Designing a minibinder against a Pasteurellaceae bacteriophage protein

The binder covers a mostly helical surface of a bacteriophage protein from Pasteurellaceae, where a patch of methionine, valine and leucine side chains is bordered by polar and charged residues. The binder, a 90-residue miniprotein, lays its five-stranded sheet across this surface. All structures and binding outcomes here come from computation, and none has been measured.

Target sequence: MAKPEIDLDVIKQHLRIDHDLDDDLLEEYAETALEVAQQHIGKVFGSDNTSETIKFTKSIKVGCLMYIGHLYANREMTSESMAIMRVIPMSVESLWNPYREPAIY

Starting binder sequence: PPVIENREDLQKVANHFIRLVKSRFPVKKVEVTVGKKSVAVEFKFDDPGGDEAIIVVDERGGRWFLDIFIIEDGQITPMTIPLPDDVEMN

Backbone model:
Amino acid sequence: MAKPEIDLDVIKQHLRIDHDLDDDLLEEYAETALEVAQQHIGKVFGSDNTSETIKFTKSIKVGCLMYIGHLYANREMTSESMAIMRVIPMSVESLWNPYREPAIY
Amino acid sequence: PPVIENREDLQKVANHFIRLVKSRFPVKKVEVTVGKKSVAVEFKFDDPGGDEAIIVVDERGGRWFLDIFIIEDGQITPMTIPLPDDVEMN
């Protein structure tokens, strides 16, 4: 059972962060991004593409990195920032949507 | 503007951009994922930096867009334009 991880150094390079003060927060955001990606796509990450699993591809990873940036930019916990943090940005949705299969009931 | 109605049309749009990108840059690997109303194309370039790009063609508000994500030196540069009218649906 493969568990994808997004390397903290990759996150910090993406966001141009040159200190260690937010490392724990960034790791929490990475876990959140992976969970939100799976919920949006409707599959869990795995070693193969099946009806229930999806490989952690570059497009999904890039979407996660951008979502972490979204959370980080709005981390100040104002009422306005909390509403913004609940929205998945359009560019992130664009990266994840090709892997999404809507449920048909 | 091109007419996109199904997954086959989305694949043809992807093929157009694959041809265009390959004509400009040395491409090492291409991965295509066709969704219901969108398509993603992942490029790995054959350059010393190992640069990458992702394009996504998707529909928003009844219009089609080309979302471009350039990955260089650990940086992601997003750009969005309306889908060009001159897409070859071959």

Each design changes the binder and is compared with the running best, initially the starting sequence. Changes carry forward only where stated.

The predicted effect of I76S on binding is strongly unfavorable. Binder Ile76, on strand 5, rests against the target's His14, Val62, Leu65 and Met66. With serine, the complex can no longer be modelled reliably. A small polar side chain probably leaves this largely hydrophobic site unfilled.

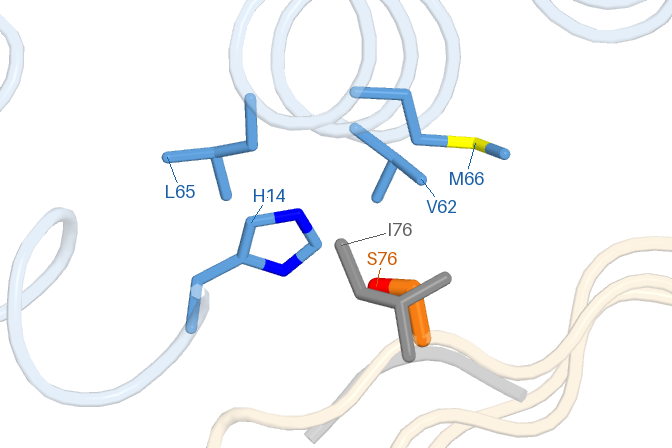
I76S beside target His14, Val62, Leu65 and Met66, with the old side chain gray, the new one orange and target residues blue. The close-ups each come from a single predicted structure, whose polar contacts are dashed; some don't hold up in repeat predictions, and the text doesn't count them.

D67N is expected to strengthen the complex. Binder Asp67, on strand 4, hydrogen-bonds to target Ser94, whereas asparagine only grazes it, so the contacts do not explain the gain. Removing a negative charge near binder Asp58, which also bonds to Ser94, may help. This design becomes the running best.

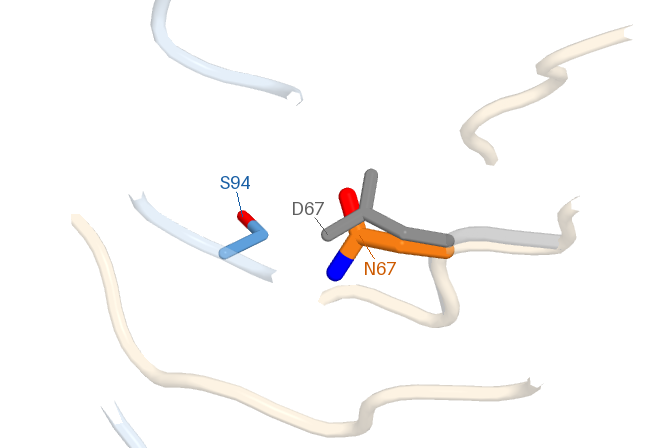
D67N with target Ser94.

For the R7M variant, predicted binding is on par with the running best. Position 7 lies in the binder's first helix, where neither arginine nor methionine makes lasting contact with the target.

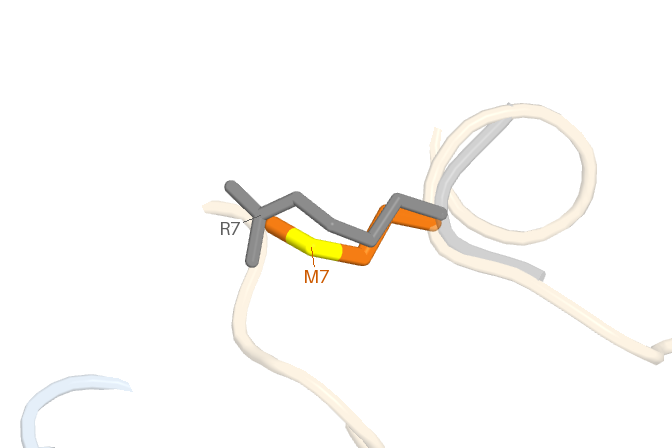
R7M, with no target residue near enough to draw.

Following D58I, the complex shows severely impaired binding in the prediction. Binder Asp58, on strand 3, hydrogen-bonds to target Ser94, which isoleucine can only lean against. Binder Arg60 also loses its bond to Ser94. New hydrogen bonds, from binder Asn67 to Ser94 and binder Thr33 to target Tyr99, do not compensate, suggesting that position 58 needs a polar partner for the serine hydroxyl.

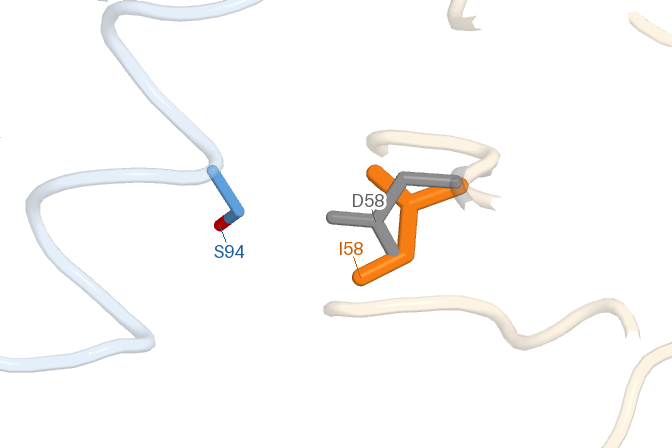
D58I with target Ser94.

D58E: essentially no change in predicted binding. Glutamate keeps the hydrogen bond to target Ser94, and its longer side chain also lies against that residue. The carboxylate seems to matter more than the length. Asp58 stays in the running best.

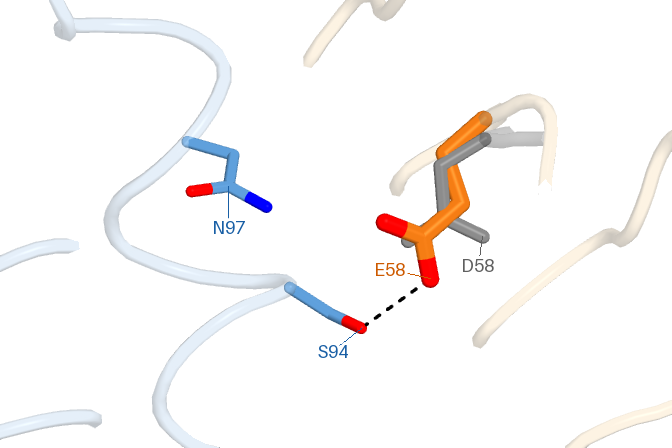
D58E with target Ser94 and Asn97.

The computed effect of R60W on binding is about nil. Binder Arg60, on strand 3, touches target Met90 and hydrogen-bonds to Ser94. Tryptophan does both and also reaches target Glu93. Either large side chain apparently serves, and the extra contact brings no clear benefit.

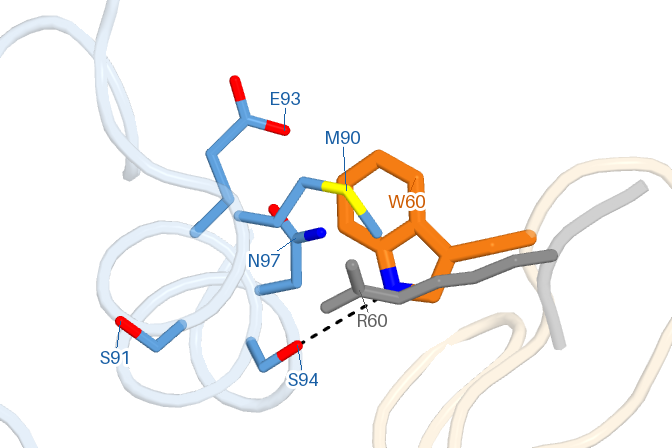
R60W with target Met90, Ser91, Glu93, Ser94 and Asn97.

Q75L is expected to leave the complex about as strong as before. Binder Gln75, on strand 5, lies against target Arg16 and hydrogen-bonds to it and to the backbone of Gln13. Leucine merely brushes the target's His14 and Arg16. The lost bonds may be worth little because water competes for them at this edge.

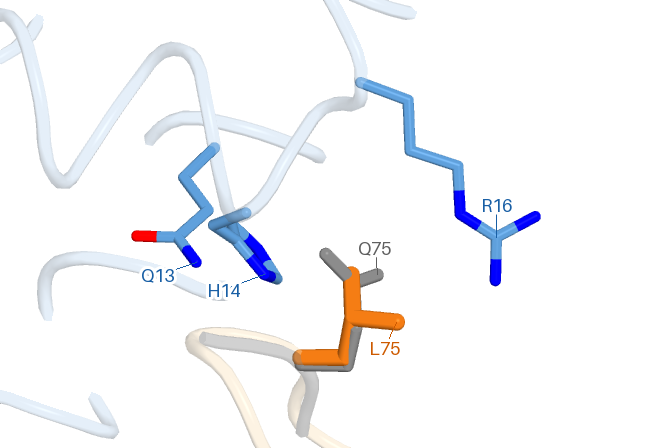
Q75L with target Gln13, His14 and Arg16.

With K36W, predicted binding is stronger than that of the running best. Lys36, in a binder loop, has no persistent target contact. Tryptophan reaches Tyr105, the target's last residue, and binder Ser38 now meets target Pro98. The broad aromatic ring plausibly extends the interface. This design, carrying D67N/K36W, becomes the running best.

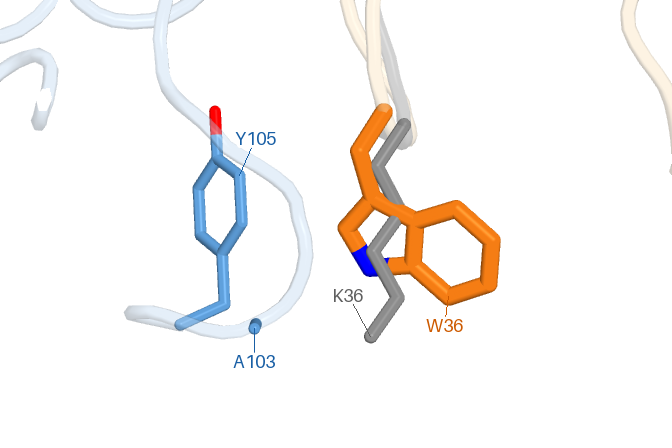
K36W with target Ala103 and Tyr105.

Following F17Y/I81Q, modelled binding is essentially unchanged. Binder position 17 is in the first helix and position 81 is on strand 5. Neither engages the target consistently before or after, so the added polar groups have no partner there.

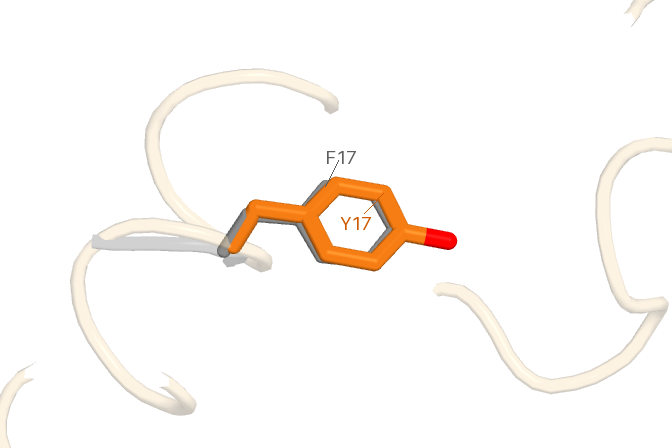
F17Y, with no target residue within drawing range.

F69M: a much worse binder, by prediction. Binder Phe69, on strand 4, nestles against the target's Met66, Ser91 and Leu95. Methionine retains only Leu95, and binder Glu42 no longer lies against target Lys58. A slender, flexible chain seems unable to cover the surface that the flat ring does.

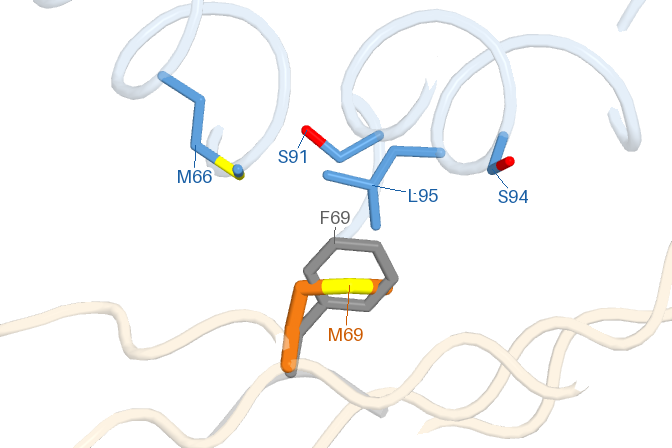
F69M with target Met66, Ser91, Ser94 and Leu95.

The predicted effect of F69I is strongly unfavorable. Isoleucine likewise keeps target Leu95 and loses Met66 and Ser91. Both replacements are hydrophobic, so the site probably depends on the size and shape of the ring as well as its nonpolar character.

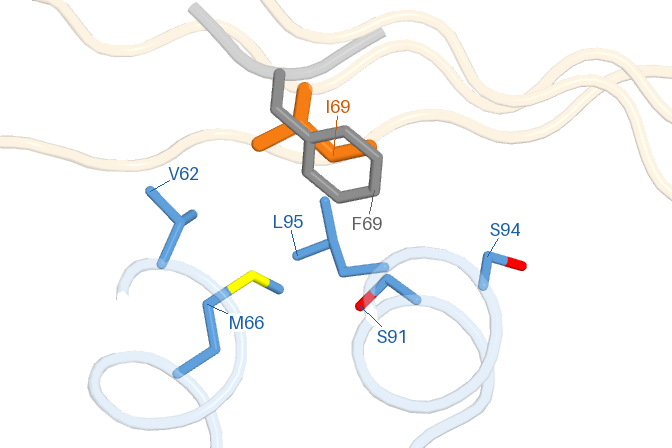
F69I with target Val62, Met66, Ser91, Ser94 and Leu95.

K44E/D58E is expected to strengthen the complex. Binder Lys44, on strand 2, has no stable target contact, while glutamate there forms a salt bridge with target Lys58. Binder Glu58 keeps the bond to target Ser94, and binder Val56 gains contact with target Pro98. D58E alone was neutral in an earlier background, which points toward the charge reversal, but K44E is not tried alone, so the gain belongs to the pair. Both changes join the running best.

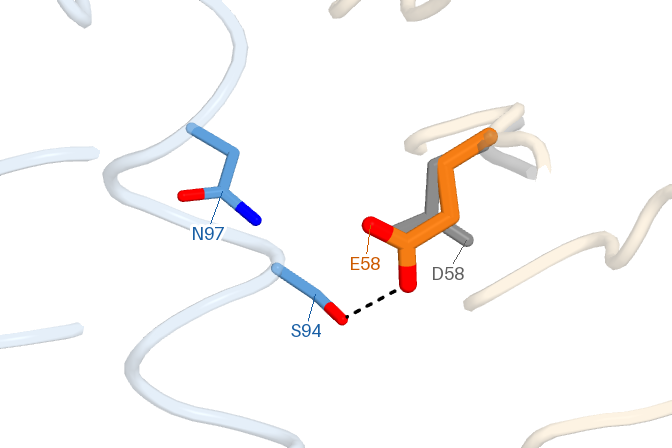
D58E, one change of the pair, with target Ser94 and Asn97.

When Q75L is made in this new background, predicted binding is on par with the running best. Leucine again gives up the hydrogen bonds to the target's Gln13 and Arg16 for glancing contact with His14 and Arg16. Binder Glu42 also loses its bond to target Thr57, at no evident cost.

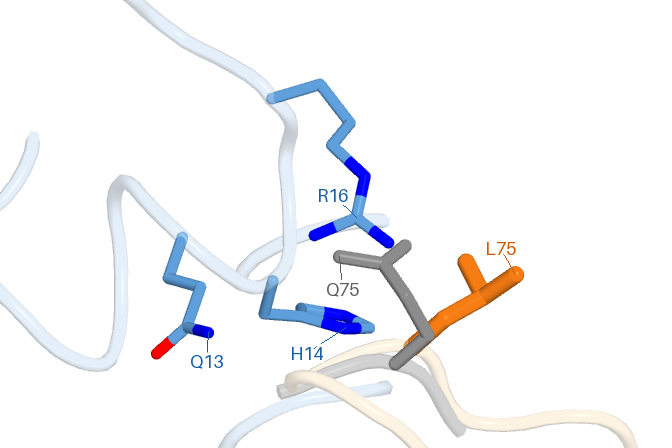
Q75L in the newer background, with target Gln13, His14 and Arg16.

Following Q75P, the complex shows impaired binding in the model. Proline still touches target Arg16 but lacks glutamine's hydrogen bonds. Leucine lacks them too, so the likelier cause is proline's rigid ring distorting the strand. Consistent with this, binder Asp73 loses its backbone bond to target Gln13, Ile76 loses target Leu65, and Val56 loses target Pro98, although binder Pro78 gains target Ser91.

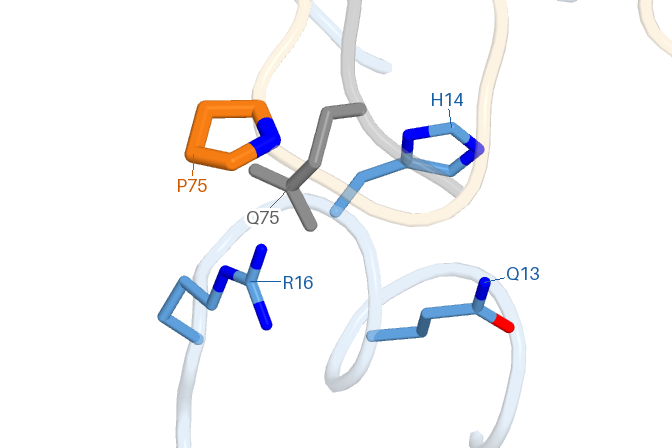
Q75P with target Gln13, His14 and Arg16.

F69Y/I76Y: a worse binder, as computed. Binder Tyr69 keeps phenylalanine's contacts and adds a hydrogen bond to the backbone of target Ser91. Binder Tyr76 keeps the target's His14, Val62 and Leu65 but loses Met66. Elsewhere, binder Ile71 parts from target Val62 and Glu42 from target Thr57, while binder Glu58 gains a bond to target Asn97. The bulkier residues may crowd the hydrophobic patch, but neither can be blamed individually.

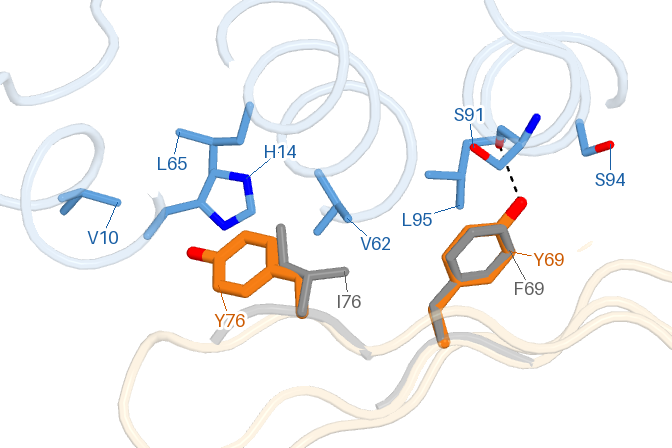
F69Y/I76Y with target Val10, His14, Val62, Leu65, Ser91, Ser94 and Leu95.

The predicted effect of E42Q/V56A is strongly unfavorable. Binder Glu42, on strand 2, hydrogen-bonds to the target's Thr57, Ser59 and Tyr99 and to the backbone of Lys58 and Ser59. Neutral glutamine only skims Lys58 and Ser59. On strand 3, binder Val56 touches the target's Ser94, Leu95 and Pro98, of which alanine keeps only Ser94. Binder Glu58 trades its bond to target Ser94 for Asn97, and new contacts, including a salt bridge from binder Arg60 to target Glu93, do not make up the loss. The missing charge, the missing bulk or both could be responsible.

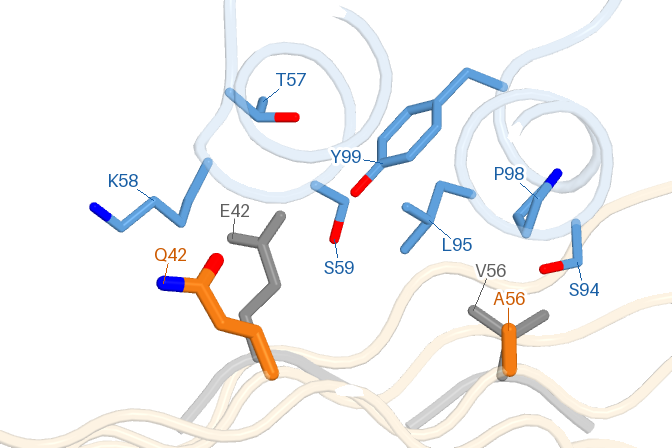
E42Q/V56A with target Thr57, Lys58, Ser59, Ser94, Leu95, Pro98 and Tyr99.

The best design overall carries K36W/K44E/D58E/D67N. It is predicted to bind far better than the starting binder, and its interface is modelled with confidence.

Final binder sequence: PPVIENREDLQKVANHFIRLVKSRFPVKKVEVTVGWKSVAVEFEFDDPGGDEAIIVVEERGGRWFLNIFIIEDGQITPMTIPLPDDVEMN

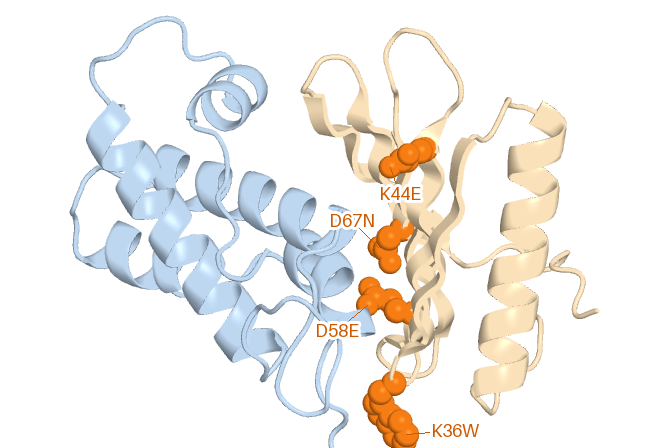
The whole final complex, with the target pale blue, the binder pale orange and the side chains that differ from the start as orange spheres.

Against this target, the predictions favor a well-fitted hydrophobic center. Binder Phe69 and Ile76, flanked by Ile54, Val56, Ile71 and Pro78, cover the target's Val62, Met66 and Leu95. Position 69 appears to need an aromatic ring and position 76 a substantial nonpolar side chain such as isoleucine.

Around that center, the predictions favor acidic binder residues at 42, 44 and 52, facing target Lys58 and its neighbors, and aspartate or glutamate at binder position 58 for target Ser94. Neutral asparagine is preferred to aspartate at 67. Tryptophan is favored at 36, although its contact with target Tyr105 does not persist in the final model. Binder positions 7, 17, 60, 75 and 81 tolerate at least some substitution.

The changes predicted to harm binding, and so to be avoided, are serine at 76, methionine or isoleucine at 69, isoleucine at 58, proline at 75, tyrosine at both 69 and 76, and the combined loss of Glu42's charge and Val56's bulk.